Q: The target is a bacterial peptidase: MIRSFRHKGLRRFFEDDEASKLPADMLERIRTILSFLDAASKIEELDQPSFRLHPLKGRLRGLWAITVRANWRIVFGFEDGGAIDVDFMDYH

The starting minibinder is: SLREKETEYLRGLFEIADRVLAKPSASAETRRQLRVAKRDSERMVRGGTAAQVRFFRRALARRLKLLDPEVRRLADEVRRRAQ

A: All structures and binding outcomes here are computed predictions, so experiments might show something different.

Q: The first round makes the replacement p.Phe55Met in the binder's third helix. What happens?

A: It is predicted to diminish binding sharply. Binder Phe55 rests against target Phe36, Ala39, Ala40 and Glu45, whereas the methionine variant has no reliable placement. A flexible chain probably cannot stand in for the broad ring. The starting design remains the template, the best design so far, on which each round builds.

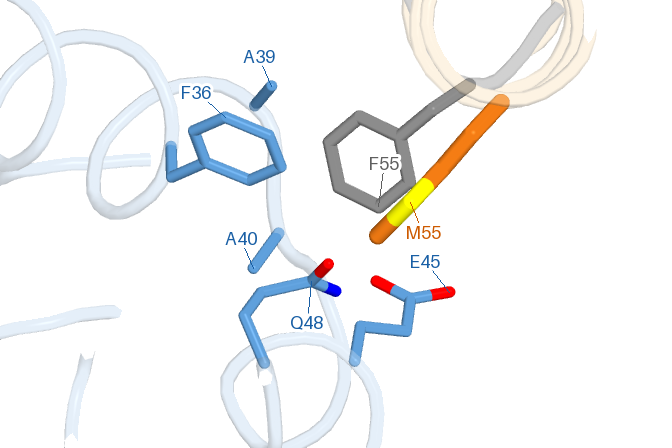
Binder p.Phe55Met is overlaid on the earlier pose near target Phe36, Ala39, Ala40 and Glu45, with the old side chain gray, the new one orange and target residues blue. Dashes in these pictures mark polar contacts in a single prediction; a bond that most other predictions lack is treated as absent in the text.

Q: What about p.Phe55Val?

A: This underperforms badly in silico. Of the ring's partners, valine reaches only target Ala39, suggesting it is too small for the patch. Binder Arg58 gains a salt bridge to target Glu45, but binder Gln33, Arg43 and Arg62 all lose contacts.

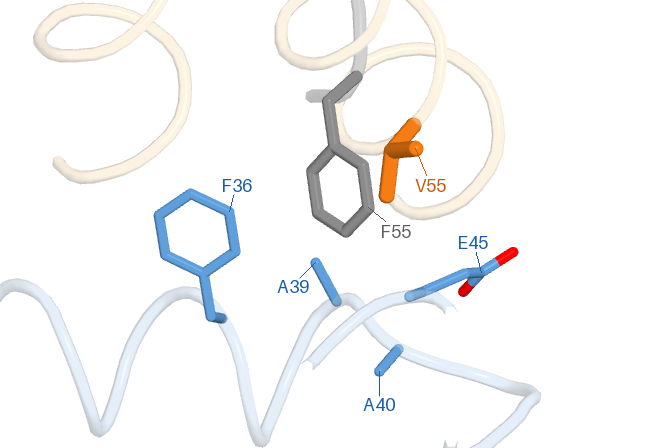
Binder p.Phe55Val is shown with target Phe36, Ala39, Ala40 and Glu45.

Q: And p.Val36Ile, in the second helix?

A: It is predicted to boost binding. Valine lies against target Phe14, and isoleucine, one carbon larger, also reaches Glu15. That wider packing may explain the gain, despite a lost hydrogen bond between binder Arg43 and target Ser35. Ile36 joins the template.

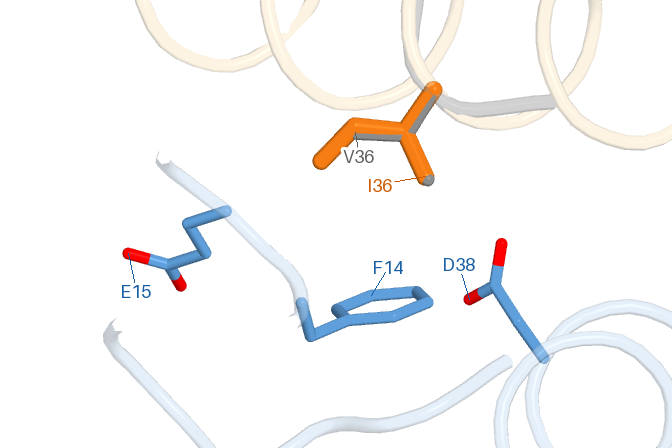
Binder p.Val36Ile is shown with target Phe14, Glu15 and Asp38.

Q: How does p.Phe56Val fare in the third helix?

A: In silico, it underperforms the new template by a wide margin. Binder Phe56 covers target Ser35, Phe36 and Ala39, and with valine no dependable complex emerges. The short side chain likely leaves that helical surface uncovered.

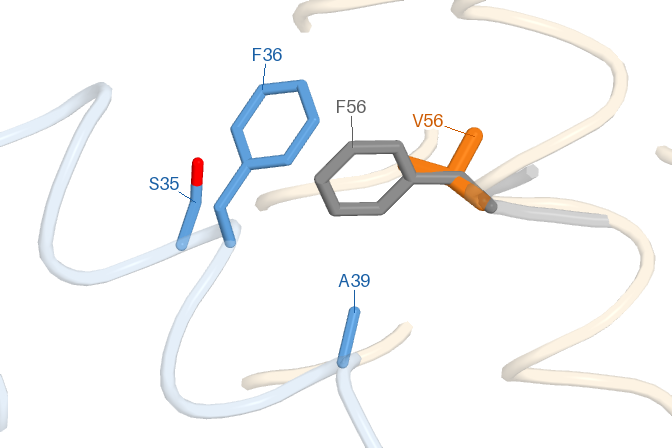
Binder p.Phe56Val is overlaid on the earlier pose beside target Ser35, Phe36 and Ala39.

Q: What if p.Arg39Leu and p.Arg43Gly come together in the second helix?

A: The pair is predicted to diminish binding greatly. Binder Arg39 hydrogen-bonds to the backbone of target Phe14, while binder Arg43 leans on target Arg31 despite their shared charge. The variant's pose is uncertain. Leucine cannot make that hydrogen bond and glycine can loosen a helix, so either could be responsible.

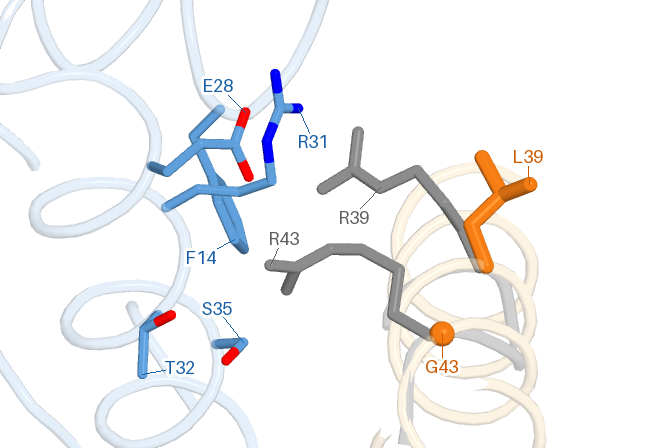
Binder p.Arg39Leu and p.Arg43Gly are overlaid on the earlier pose near target Phe14, Glu28 and Arg31.

Q: What does p.Phe55Gln do?

A: It underperforms heavily in silico. The ring's packing around target Phe36 and Ala39 gives way to no convincing arrangement. A polar amide seems a poor match for this largely nonpolar patch.

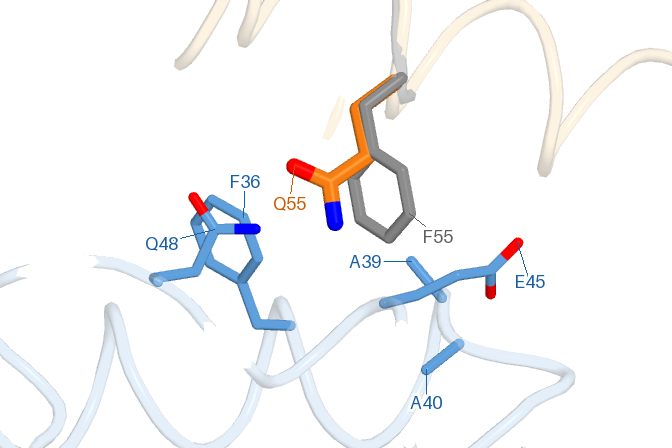
Binder p.Phe55Gln is overlaid on the earlier pose by target Phe36, Ala39, Ala40 and Glu45.

Q: How about p.Asp40Val, in the second helix, with p.Phe56Thr?

A: Together they are predicted to diminish binding steeply. Binder Asp40 sits on target Ser35, near the like-charged Asp38, and the variant cannot be placed reliably. Losing the binder's Phe56 ring may outweigh any relief of repulsion, though the two effects are not separated.

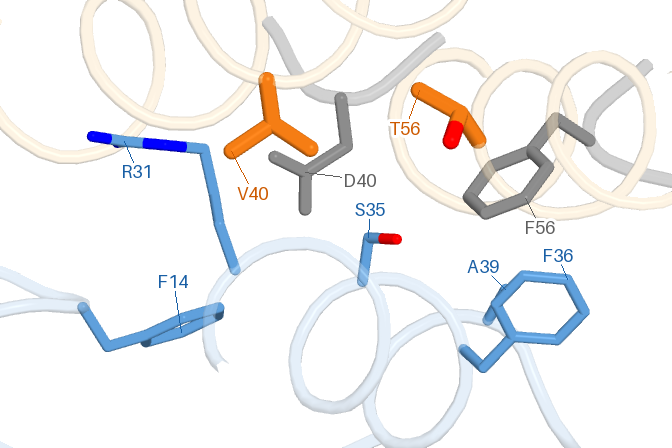
Binder p.Asp40Val and p.Phe56Thr are shown with target Phe14, Ser35, Phe36 and Ala39.

Q: This round tries p.Arg63Lys in the third helix. How does it compare?

A: Predicted binding is essentially unchanged, and the template keeps arginine. Binder Arg63 forms a salt bridge with target Asp38 and a hydrogen bond to its backbone. Lysine only grazes target Met1 and Asp38, and binder Arg62 loses a hydrogen bond to target Ser41. Perhaps a nearby positive charge matters more than those exact bonds.

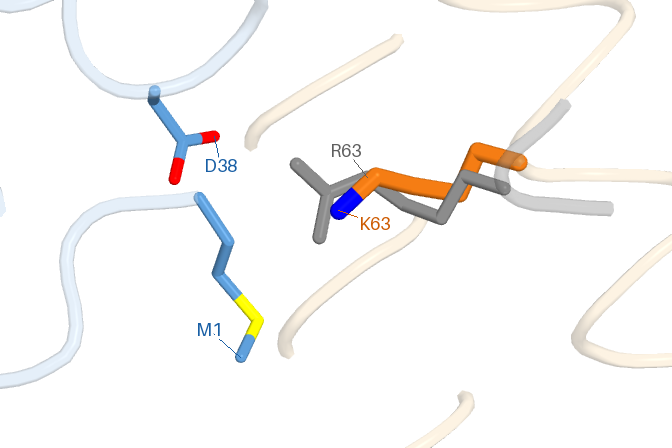
Binder p.Arg63Lys is shown with target Met1 and Asp38.

Q: And p.Arg32Tyr with p.Arg43Gln, both in the second helix?

A: That variant underperforms severely in silico. Binder Tyr32 still touches target Glu15, but a hydrogen bond replaces arginine's salt bridge. Binder Gln43 merely brushes target Arg31 and Ser35, where arginine lay against Arg31. Lost charge, lost packing or both could explain it.

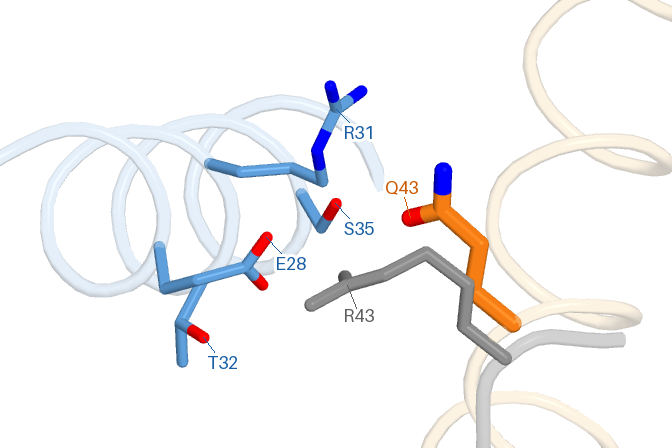
Binder p.Arg43Gln is shown with target Glu28, Arg31, Thr32 and Ser35.

Q: What comes of p.Gln33Val in the same helix?

A: It is predicted to diminish binding markedly. Binder Gln33 rests on target Met1, and the valine variant finds no trustworthy pose. Valine is shorter and less suited to helices, which may contribute, but the old contact hardly explains so large a drop.

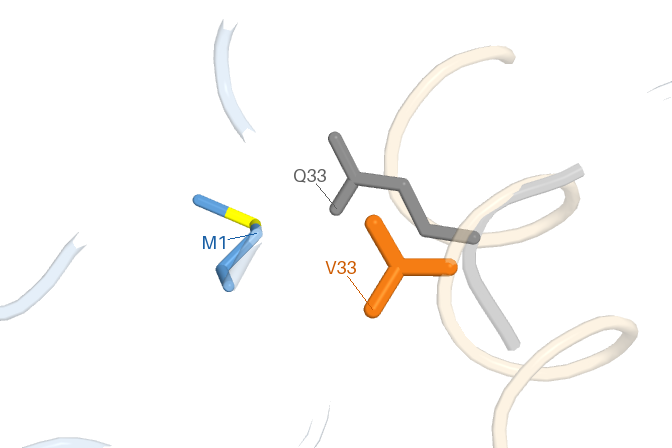
Binder p.Gln33Val is overlaid on the earlier pose beside target Met1.

Q: Suppose p.Arg32Asn is paired with p.Arg62Trp, in the third helix?

A: In silico, the pair greatly underperforms. Binder Arg32 forms a salt bridge with target Glu15, and binder Arg62 hydrogen-bonds to target Ser41 and the Ala39 backbone. The variant has no clear placement. Short, neutral asparagine and bulky tryptophan probably cannot reproduce these links, though neither can be blamed alone.

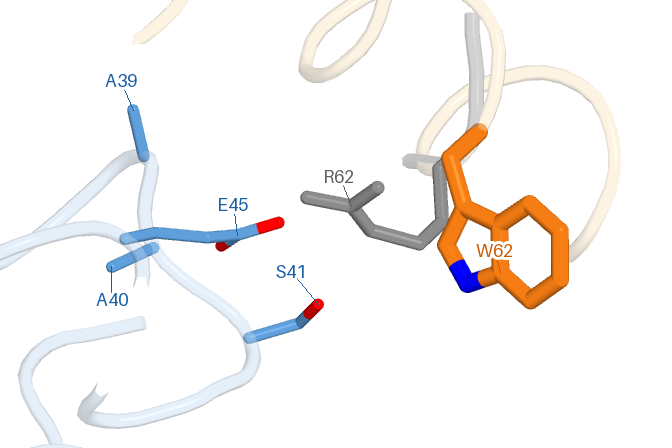
Binder p.Arg62Trp is overlaid on the earlier pose near target Ala39, Ala40, Ser41 and Glu45.

Q: What happens with p.Arg63Leu?

A: Leucine is predicted to diminish binding drastically. The bonds to target Asp38 disappear, and the binder adopts a different pose with its Leu63 against target Thr32. The positive charge may help hold the original alignment.

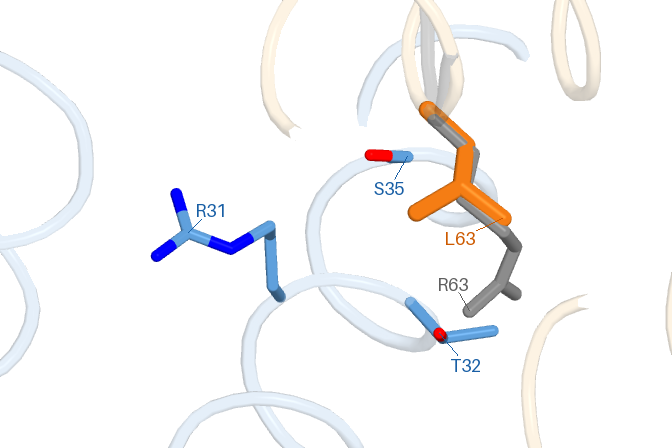
Binder p.Arg63Leu is shown near target Arg31, Thr32 and Ser35, with the old binder overlaid on the new pose.

Q: And a small polar residue there, p.Arg63Ser?

A: It too underperforms badly in silico, and its pose is unresolved. Serine can form hydrogen bonds, but presumably lacks the reach and charge to engage target Asp38 as arginine does.

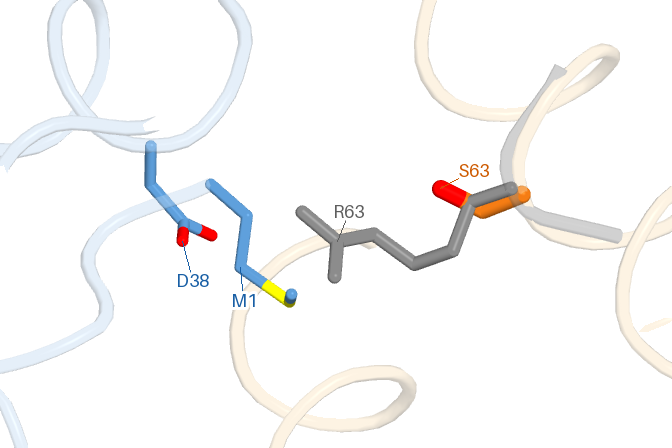
Binder p.Arg63Ser is overlaid on the earlier pose by target Met1 and Asp38.

Q: How does a round combining p.Arg39Val and p.Phe55Tyr turn out?

A: These replacements are predicted to diminish binding strongly, with no reliable complex to inspect. Valine cannot supply arginine's hydrogen bond to the target's Phe14 backbone, and tyrosine adds a hydroxyl to the ring that sat by target Phe36 and Ala39. Whether tyrosine alone would be tolerated remains open.

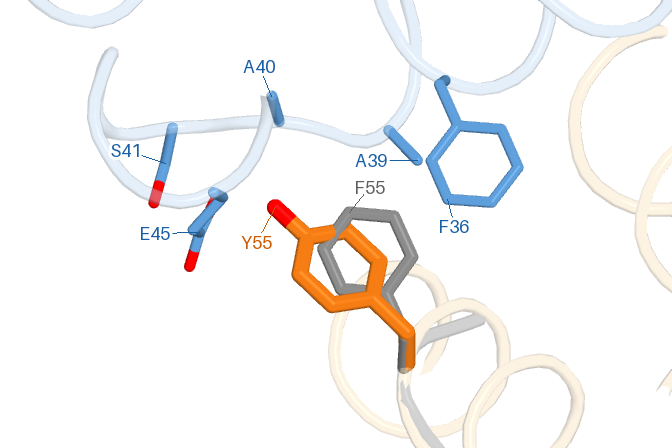
Binder p.Phe55Tyr is overlaid on the earlier pose near target Phe36, Ala39, Ala40 and Glu45.

Q: What about p.Arg63Phe?

A: The result underperforms by a long way in silico. The binder shifts, setting the new ring against target Arg31 and Thr32 and giving up the bonds to Asp38. Of the replacements at binder position 63, only lysine holds level, which points to a need for positive charge.

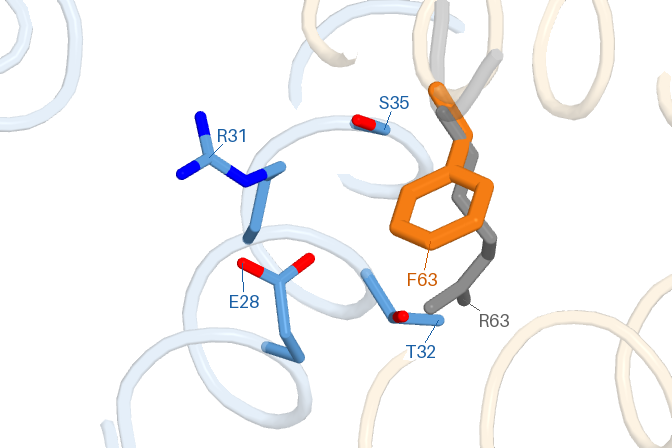
Binder p.Arg63Phe is shown near target Glu28, Arg31, Thr32 and Ser35, with the old binder overlaid on the new pose.

Q: And p.Arg32Lys together with p.Phe55Asn?

A: This combination is predicted to diminish binding sharply, and its placement is uncertain. Lysine keeps the charge that pairs with target Glu15, while asparagine removes the ring that meets target Phe36. Earlier single replacements make the lost ring the likelier cause, without clearing lysine.

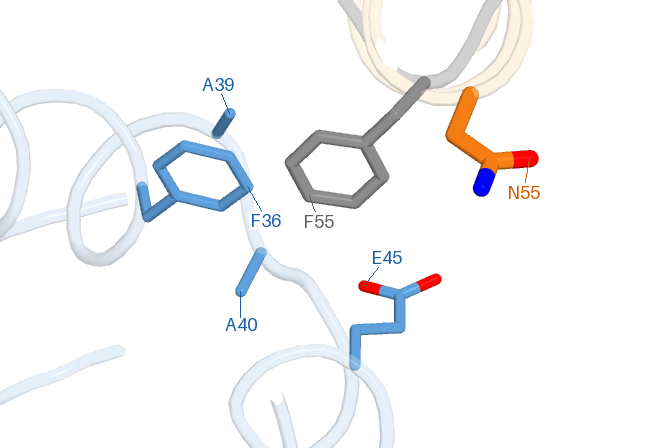
Binder p.Phe55Asn is overlaid on the earlier pose beside target Phe36, Ala39, Ala40 and Glu45.

Q: What follows from p.Thr7Val in the first helix and p.Ala51Lys in the third?

A: The pair outperforms the template in silico, and both are carried forward. Neither position touches the target consistently, before or after. Elsewhere, binder Arg39 gains a salt bridge to target Asp17 while approaching the like-charged Arg31. Binder Arg43 escapes its own charge conflict with that residue and hydrogen-bonds to the target's Glu28 backbone, while binder Arg32 loses packing on target Glu15. The benefit appears indirect and cannot be assigned to either replacement.

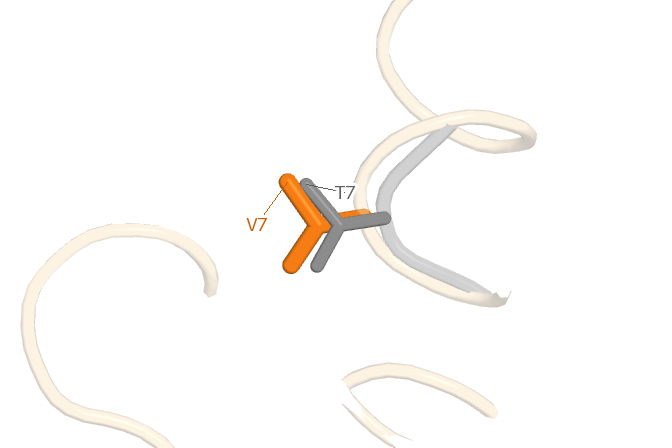
Binder p.Thr7Val is shown with no target residue close enough to draw.

Q: How does p.Arg62Ser do on that template?

A: It is predicted to diminish binding greatly. Arginine's hydrogen bond to the target's Ala39 backbone is lost, and in a changed pose serine only skims target Glu28 and Thr32. Reaching that backbone probably takes a long side chain.

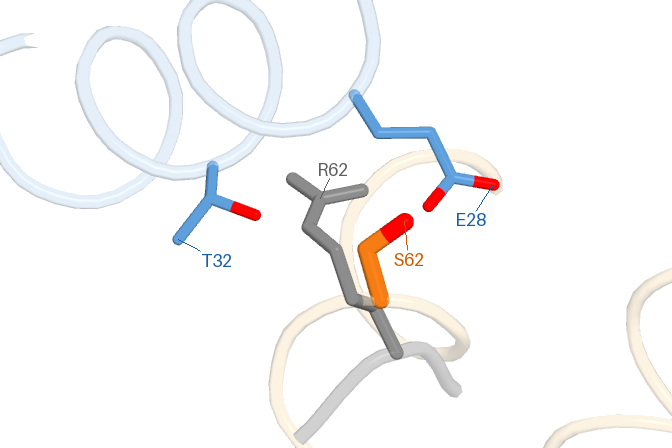
Binder p.Arg62Ser is shown near target Glu28 and Thr32, with the old binder overlaid on the new pose.

Q: And p.Ile36Val with p.Asp40Asn?

A: This variant underperforms in silico. Binder Val36 keeps target Phe14 but loses Glu15. Binder Asn40 stays on target Ser35, adds a hydrogen bond to it and removes the repulsion with Asp38. Binder Arg32 regains its packing, but the links to target Asp17 and the Glu28 backbone vanish, and binder Arg43 again meets the charge of target Arg31. Undoing the earlier isoleucine gain plausibly contributes, while asparagine's own effect is unknown.

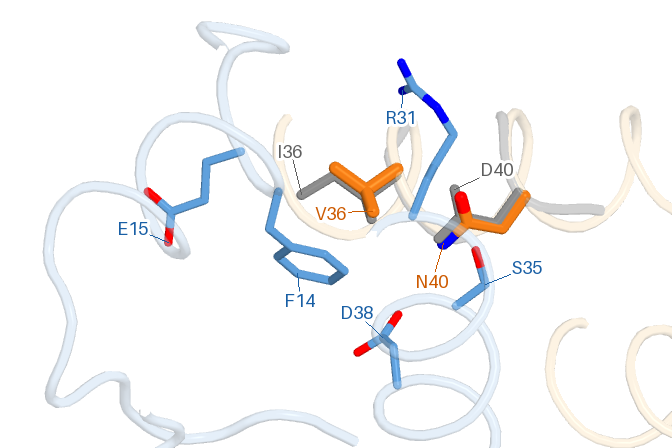
Binder p.Ile36Val and p.Asp40Asn are shown with target Phe14, Glu15, Ser35 and Asp38.

Q: Which design comes out best overall?

A: The template carrying p.Thr7Val, p.Val36Ile and p.Ala51Lys, which far outperforms the start in silico and has a confidently predicted interface: SLREKEVEYLRGLFEIADRVLAKPSASAETRRQLRIAKRDSERMVRGGTAKQVRFFRRALARRLKLLDPEVRRLADEVRRRAQ

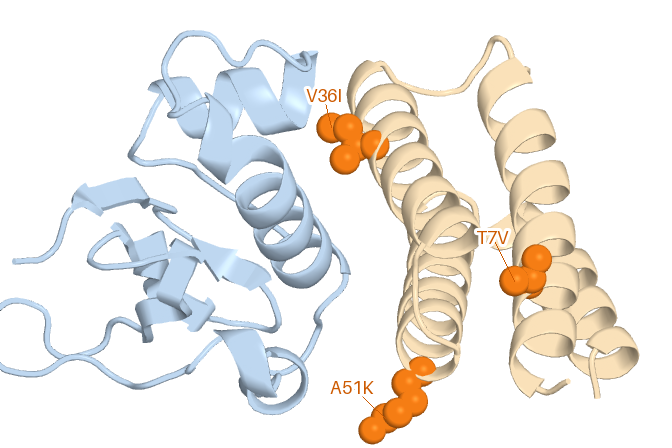
The final complex is shown with the target pale blue, the binder pale orange and side chains that differ from the start as orange spheres.

Q: So what does this target want from a binder?

A: The predictions favor phenylalanines at binder positions 55 and 56 over target Phe36 and Ala39, flanked by binder Gln52 and Ala59. They also favor isoleucine at binder position 36, against target Phe14 and Glu15, and glutamine over valine at binder position 33.

Around that core, they favor long, positive side chains: binder Arg62 at the target's Ala39 backbone, and binder Arg63, or lysine, near target Asp38. Binder Arg32, Arg39 and Arg43 form salt bridges with target Glu15, Asp17 and Glu28 respectively, though none is replaced alone. Binder Val7 and Lys51 are favored as a pair, without steady contacts of their own.

The changes to avoid, by these predictions, are swapping the binder's two central rings for smaller or flexible side chains, shortening its Arg62 to serine, and removing its positive charge at position 63.